Interviewer: The starting design is an antibody Fv against a KOW domain-containing protein from Noviherbaspirillum. How does it sit?

Target: MSKIRVGDTVAFRRDVAGKCASGEVAKYRGVVTGIAGEWLFIEETGGKTKVMPIVQMTRVGPNGALLELV

Starting design: VH: EVQLVQSGAEVKKPGSSVKVSCKASGGTFSKYQYSWVRQAPGQGLEWMGGIILVIDMINYAQKFQGRVTITADESTSTAYMELSSLRSEDTAVYYCARGFPAGDAIGIWGQGTLVTVSS VL: NFMLTQPHSVSESPGKTVTISCTRSSGDIGDSYVYWYQQRPGSAPTTVIYRNNKRPSGVPDRFSGSIDSSSNSASLTISGLKTEDEADYYCQSQEDFKFILVFGGGTKLTVL

In silico complex, binder last:
Amino acid sequence: MSKIRVGDTVAFRRDVAGKCASGEVAKYRGVVTGIAGEWLFIEETGGKTKVMPIVQMTRVGPNGALLELV
Amino acid sequence: EVQLVQSGAEVKKPGSSVKVSCKASGGTFSKYQYSWVRQAPGQGLEWMGGIILVIDMINYAQKFQGRVTITADESTSTAYMELSSLRSEDTAVYYCARGFPAGDAIGIWGQGTLVTVSS
Amino acid sequence: NFMLTQPHSVSESPGKTVTISCTRSSGDIGDSYVYWYQQRPGSAPTTVIYRNNKRPSGVPDRFSGSIDSSSNSASLTISGLKTEDEADYYCQSQEDFKFILVFGGGTKLTVL
Repeated sequence: MSKIRVGDTVAFRRDVAGKCASGEVAKYRGVVTGIAGEWLFIEETGGKTKVMPIVQMTRVGPNGALLELV
Repeated sequence: EVQLVQSGAEVKKPGSSVKVSCKASGGTFSKYQYSWVRQAPGQGLEWMGGIILVIDMINYAQKFQGRVTITADESTSTAYMELSSLRSEDTAVYYCARGFPAGDAIGIWGQGTLVTVSS
Repeated sequence: NFMLTQPHSVSESPGKTVTISCTRSSGDIGDSYVYWYQQRPGSAPTTVIYRNNKRPSGVPDRFSGSIDSSSNSASLTISGLKTEDEADYYCQSQEDFKFILVFGGGTKLTVL
């Protein structure tokens, strides 16, 4: 199973995004700048930062595909 | 402009404790991680421990486990490091440092606090 | 729970290029970011490279950082050396997925 590393682009896993009424969760993208314990530190376009649980996130491949299904 | 300003130098006796403060000015205090790094005379940098406020995580280097306590006060934007059971080999400059940007390791350093442990 | 090994000292003439290595003893150097700090005598460290290869504002572009997966190492490269570059240099990384920081032993750069 691919592990998330610093520098990866991440998105919400499909099962997490499917539980949300808003399509914005499915479109969420950011770059991992740090990992500590169960948490991802994510930098978004524009320099804003978020903290997300690792278990909710998955890697995005070079073509934009979510890699969790591999 | 973000600055980390540390408390002044201290002279301590063996067996006592020291508590060093690190006040952050500018920026949002709780978005960052804060580390304590020491440097004995003529030696390299040694990580003692740190705190990540947004996830309420505190970790210590194994060497200092049991002797170091790291805390923070969000209302005053101040981080603290307390080292107990001081020995002469604890004589060092103690630095606080902030992760740059948030979630990063260390980007901005305080000026350092000299702690001298002598009888 | 790894070590970062740096050469104890390096020297080079003004105008030349120096490379300081930082070798990780176990695990993958690419699993965490590498940071580089400059420390002049009597002063606090300052960050010269963050996130492997990025420069903070105010750091000259003659400072560069790189990662080499094959040797499991990071490098700080300083081109066009100046006498003011004479300092101690430390690399730093993080244990994989833990808030535990690891510093290299430091390298004294002399500009002759």

Designer: Every structure and outcome here is a prediction from a modelled interface, not a measurement. Numbering is sequential along each chain, with HC and LC marking the binder's heavy and light chains.

The Fv covers several target strands and neighbouring loops. CDR-H2 supplies hydrophobic contacts: HC I52 meets target F41, HC V54 target F41 and V51, HC I55 target W39, and HC M57 target A36. The light chain is more polar, with salt bridges to target K3, R5 and E43, and hydrogen bonds to the target backbone, including LC G30 to R5 and LC Q94 to I35.

Interviewer: Call the best design so far the parent sequence. Does HC M57I with LC D31S make it a better binder?

Designer: No, a worse one, by prediction. In the parent, HC M57 rests on target A36 and LC D31 pairs with target K3 and R5. The variant has no reliable pose, so neither mutation can be singled out.

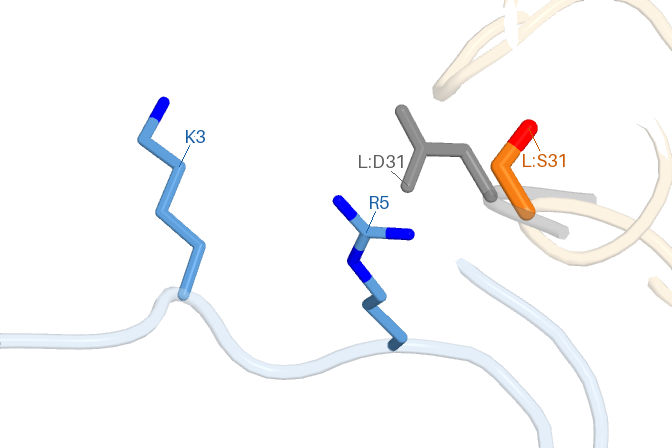
LC D31S beside target K3 and R5, with the old side chain gray, the new one orange and target residues blue. Throughout, dashed lines are the polar contacts of just the one model drawn; the text follows the consensus of the predictions, so the two can differ.

Interviewer: Tell me whether HC I52N with LC Y33F affects binding.

Designer: It seems to: predicted binding weakens. HC I52N puts a polar group where isoleucine meets target F41. LC Y33 lies against target V6 and T33, and phenylalanine lacks its hydroxyl, which bonds to the target G7 backbone. Either could matter, as the new pose is uncertain.

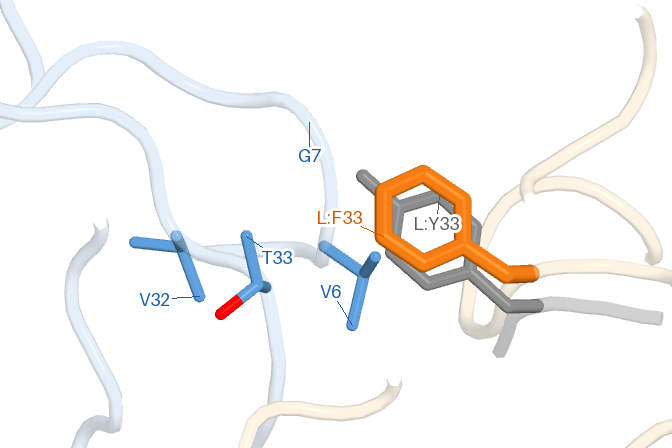
LC Y33F with target V6, G7, V32 and T33.

Interviewer: What does HC I55W do to the strength of the complex?

Designer: Weakens it, in the model. The isoleucine fits against target W39. Tryptophan may be too bulky there, though no dependable pose confirms that.

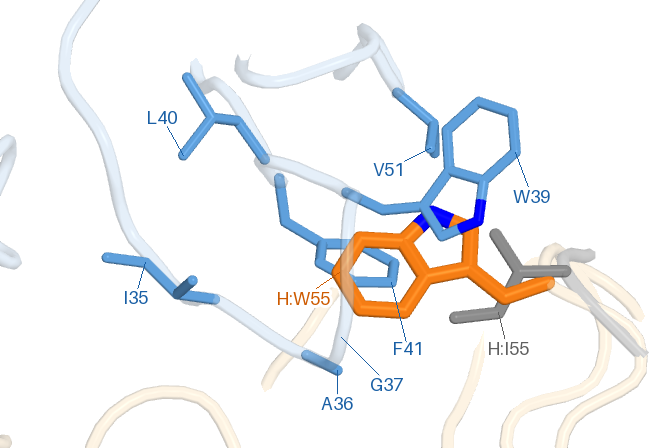
HC I55W overlaid on the parent's pose, near target W39, F41 and V51.

Interviewer: Explain how HC D104G changes binding.

Designer: It erodes predicted binding. This CDR-H3 aspartate has no consistent target contact and the variant's placement is unresolved, so contacts don't explain it. Glycine might loosen the loop.

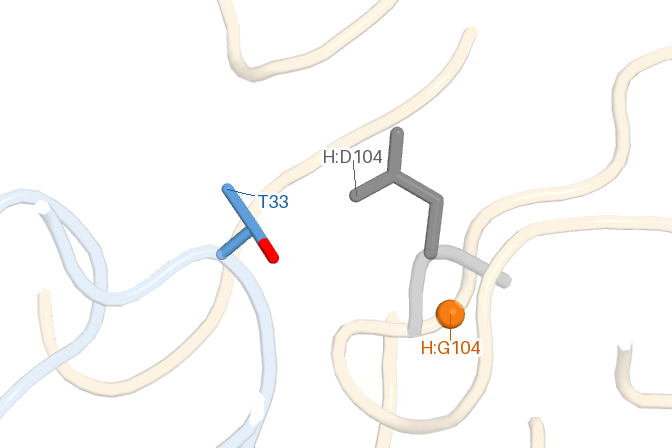
HC D104G overlaid on the parent's pose, with target T33.

Interviewer: Does HC I55V with LC R51L make a better binder?

Designer: No, the prediction is a worse one. Valine offers target W39 less surface. LC R51, in CDR-L2, leans on target T33 and forms a salt bridge with target E43, which leucine cannot do. Both are plausible costs, but the variant's contacts are uncertain.

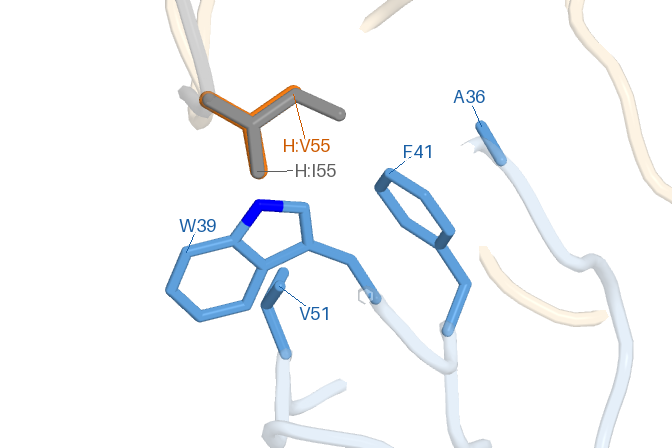
HC I55V overlaid on the parent's pose, near target A36, W39, F41 and V51.

Interviewer: Tell me whether HC V54F with LC D31E affects binding.

Designer: Apparently so: modelled binding weakens. Both keep their chemical character but grow, HC 54 against target F41 and V51, and LC 31 beside target K3 and R5. Size may be the trouble, although no clear pose emerges.

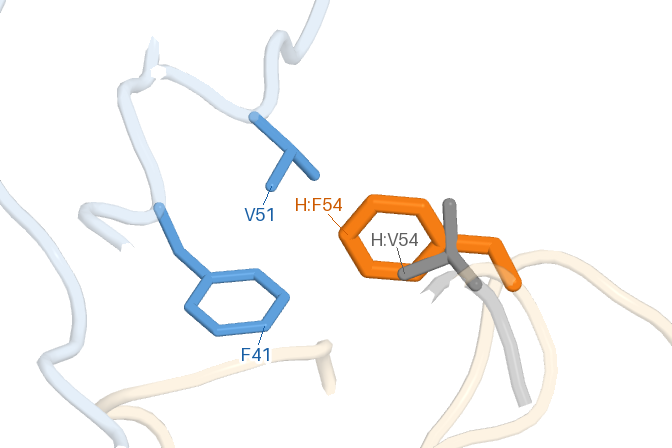
HC V54F overlaid on the parent's pose, with target F41 and V51.

Interviewer: What does LC F97Y do to the strength of the complex?

Designer: It is predicted to strengthen it. This CDR-L3 residue keeps its ring against target K3 and I35, and its backbone hydrogen bond with target G37. The added hydroxyl reaches the target I4 backbone, which probably explains the gain. This becomes the parent sequence.

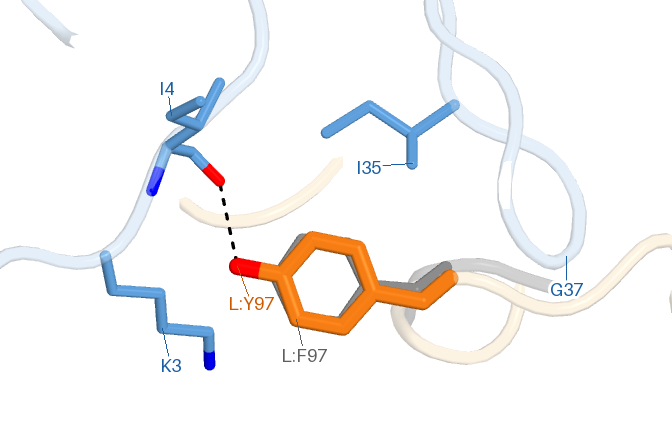
LC F97Y with target K3, I4, I35 and G37.

Interviewer: Explain briefly how LC Y33W with LC R51N changes binding.

Designer: It sharply erodes predicted binding. Both original residues touch target T33. Tryptophan may crowd that spot and give up the bond to target G7, while asparagine cannot form the salt bridge to target E43. Without a trustworthy pose, that remains inference.

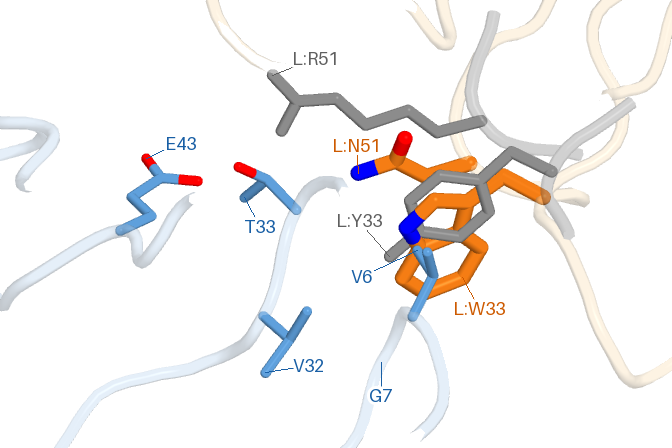
LC Y33W and LC R51N with target V6, G7, T33 and E43.

Interviewer: Does HC P101S make a better binder?

Designer: Yes, in the model it does. Neither proline nor serine makes a lasting target contact, but neighbouring HC A102 now settles against target F41. Removing proline's constraint may let CDR-H3 adjust. The mutation is carried forward.

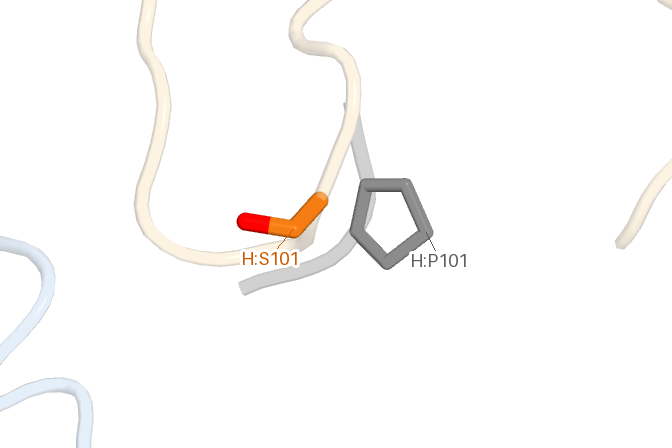
HC P101S, with no target residue close enough to draw.

Interviewer: Tell me whether LC D28Y affects binding.

Designer: It doesn't appear to: predicted binding is about the same. The CDR-L1 aspartate's salt bridge with target R5 gives way to a ring lying against that arginine, perhaps an even trade. The parent sequence keeps aspartate.

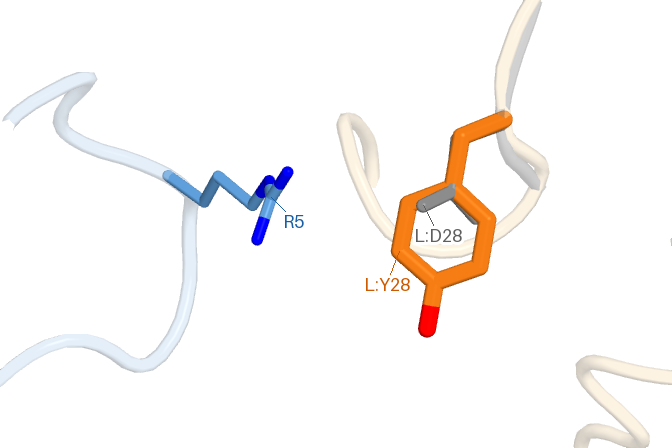
LC D28Y with target R5.

Interviewer: What does HC I52E with LC D31W do to the complex?

Designer: Weakens it greatly, by prediction. HC I52 only grazes target A36 and F41, whereas glutamate presses against F41, as HC I55 now does too. LC W31 lies on target K3 and R5, but the aspartate's salt bridge to R5 is gone. That loss, or a charge against a hydrophobic ring, may outweigh the added packing.

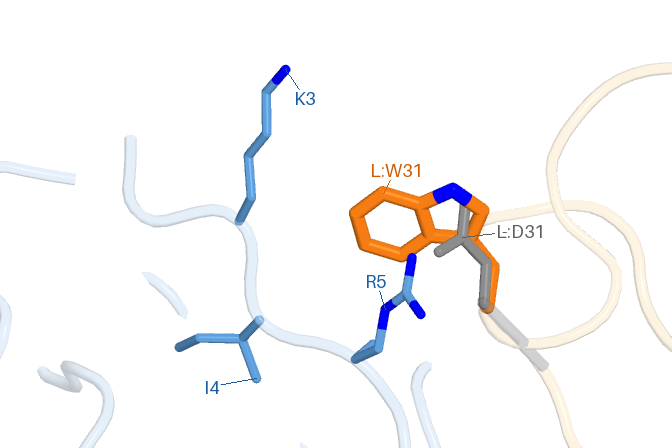
LC D31W with target K3, I4 and R5.

Interviewer: Explain how LC D31S with LC S32Q changes binding.

Designer: It boosts predicted binding. LC S31 gives up the salt bridge and only brushes target R5 and V6. However, LC 32 goes from skimming target V6 to hydrogen bonding with the target I35 backbone. Glutamine's longer reach may more than repay the lost charge pair, though no trial isolates it. Both join the parent sequence.

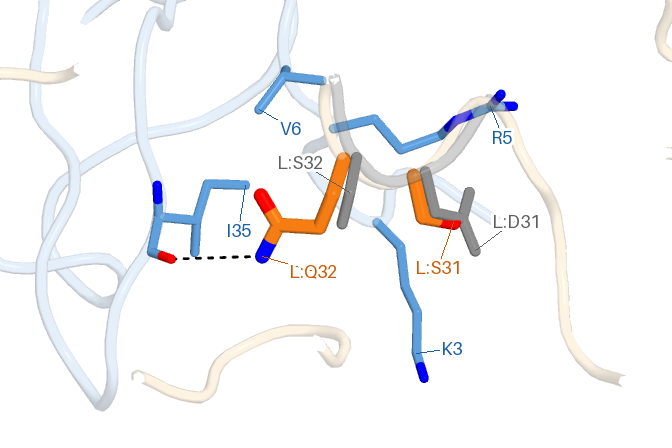
LC D31S and LC S32Q with target K3, R5, V6 and I35.

Interviewer: Does LC N52D with LC K98T make a better binder?

Designer: No, a far worse one is predicted. LC N52 has no regular target contact, and LC K98 only skirts target I35, A36 and G37. Both mutations make the binder more negative, but the pose is unresolved and the contacts don't explain the drop.

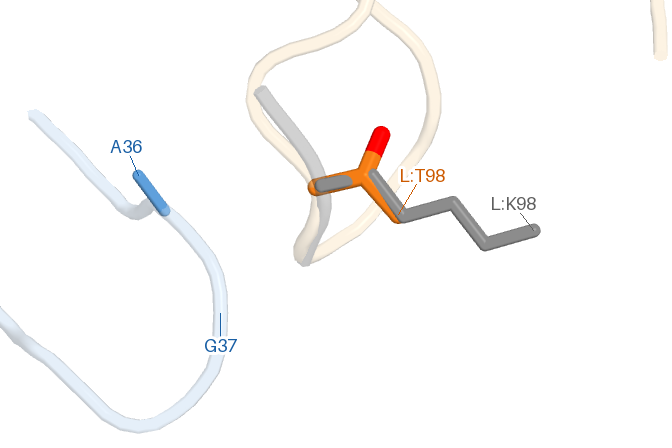
LC K98T overlaid on the parent's pose, with target A36 and G37.

Interviewer: Tell me whether HC G103Y affects binding.

Designer: It seems to: computed binding weakens greatly. The glycine sits just within reach of target T33, G34 and F41. There may be no room for a ring, though the variant cannot be placed reliably.

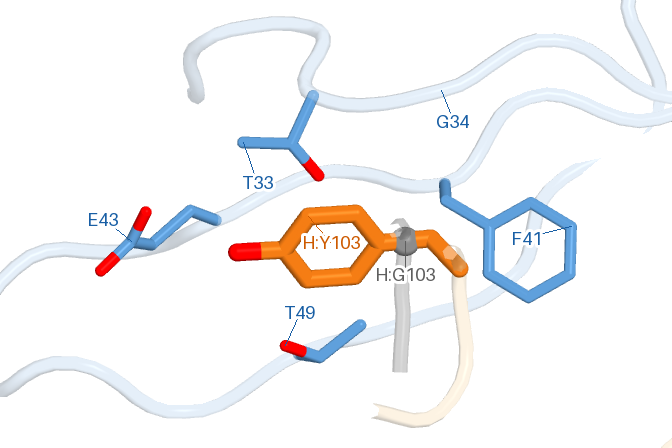
HC G103Y with target T33, G34, F41, E43 and T49.

Interviewer: What does HC G103N with LC R51A do to the strength of the complex?

Designer: Weakens it severely, in the model. The asparagine touches target T33 and bonds to its backbone, and LC S31 gains a backbone bond with target V6. But alanine loses the arginine's hold on target T33 and E43, HC A102 leaves target F41 and T49, and LC Y33 loses its bond to target G7. The losses seem to dominate, whichever mutation causes them.

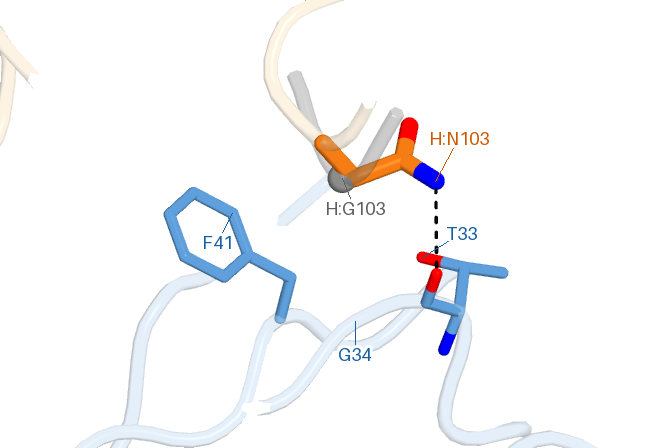
HC G103N with target T33, G34 and F41.

Interviewer: Explain briefly how HC A102P with LC Y33F changes binding.

Designer: It boosts modelled binding. Proline keeps alanine's contacts with target F41 and T49. Phenylalanine stays against target V6 and T33 but loses tyrosine's bonds to the target backbone at G7 and V32. The contacts don't explain the gain, though proline might steady CDR-H3. Both are kept, so that hydroxyl is dispensable in this pairing.

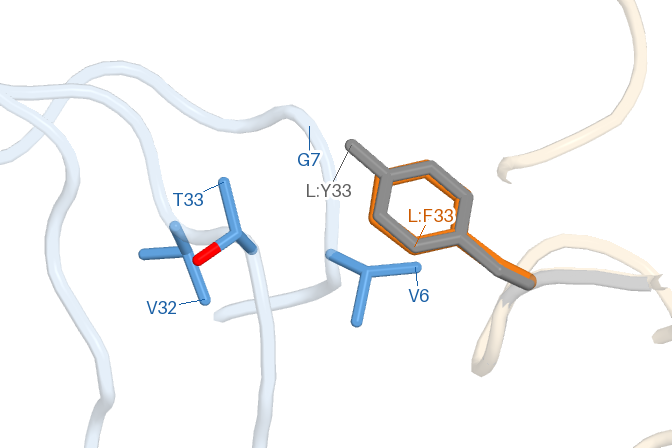
LC Y33F beside target V6, G7, V32 and T33.

Interviewer: Does LC R51I with LC Y97F make a better binder?

Designer: No, a much worse one, by prediction. Isoleucine loses the contacts with target T33 and E43. Phenylalanine retains target I35, I54 and G37, but loses K3 and the bond to I4. The pose also shifts, and LC Q32 lets go of the target I35 backbone. Either mutation could contribute.

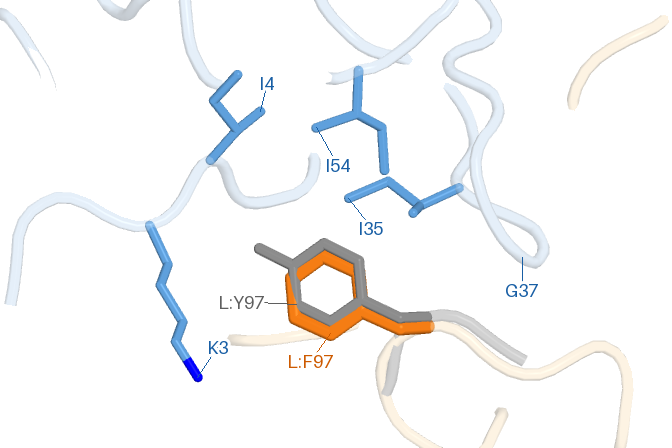
LC Y97F with target K3, I4, I35, G37 and I54.

Interviewer: Which design ranks best overall?

Designer: The one carrying HC P101S and A102P with LC D31S, S32Q, Y33F and F97Y. Its predicted binding is far better than the start's, and its interface is modelled with confidence.

Its sequence: VH: EVQLVQSGAEVKKPGSSVKVSCKASGGTFSKYQYSWVRQAPGQGLEWMGGIILVIDMINYAQKFQGRVTITADESTSTAYMELSSLRSEDTAVYYCARGFSPGDAIGIWGQGTLVTVSS VL: NFMLTQPHSVSESPGKTVTISCTRSSGDIGSQFVYWYQQRPGSAPTTVIYRNNKRPSGVPDRFSGSIDSSSNSASLTISGLKTEDEADYYCQSQEDYKFILVFGGGTKLTVL

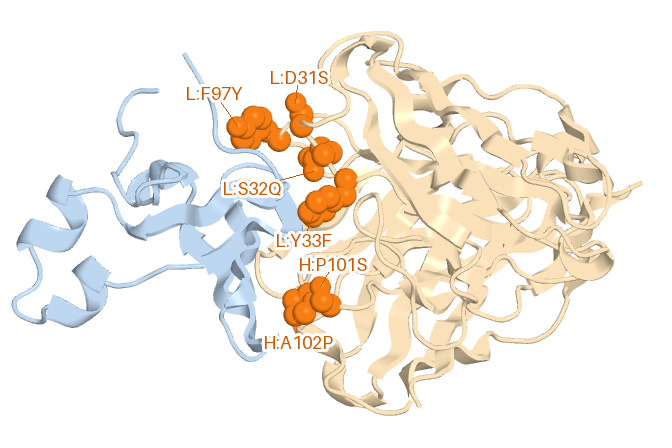
The whole final complex, with the target pale blue, the binder pale orange and side chains that differ from the start as orange spheres.

Interviewer: What does this target want from a binder?

Designer: The predictions favor moderately sized hydrophobic side chains at HC 54, 55, 57 and 102, over target A36, W39, F41, T49 and V51. In CDR-H3 they prefer serine to proline at HC 101, with glycine retained at HC 103 and aspartate at HC 104.

On the light chain, they favor hydrogen bonds to the target backbone: tyrosine at LC 97 for target I4, and glutamines at LC 32 and 94 for target I35. A phenyl ring at LC 33 suits target V6 and T33. Arginine at LC 51 looks worth keeping for target E43, since every replacement fares worse, although each comes with another mutation. The salt bridges to target R5 appear more negotiable.

They disfavor bulky rings at HC 55 and 103 and, less certainly because those mutations come in pairs, larger rings at HC 54 or LC 33 and polar residues at HC 52 beside target F41.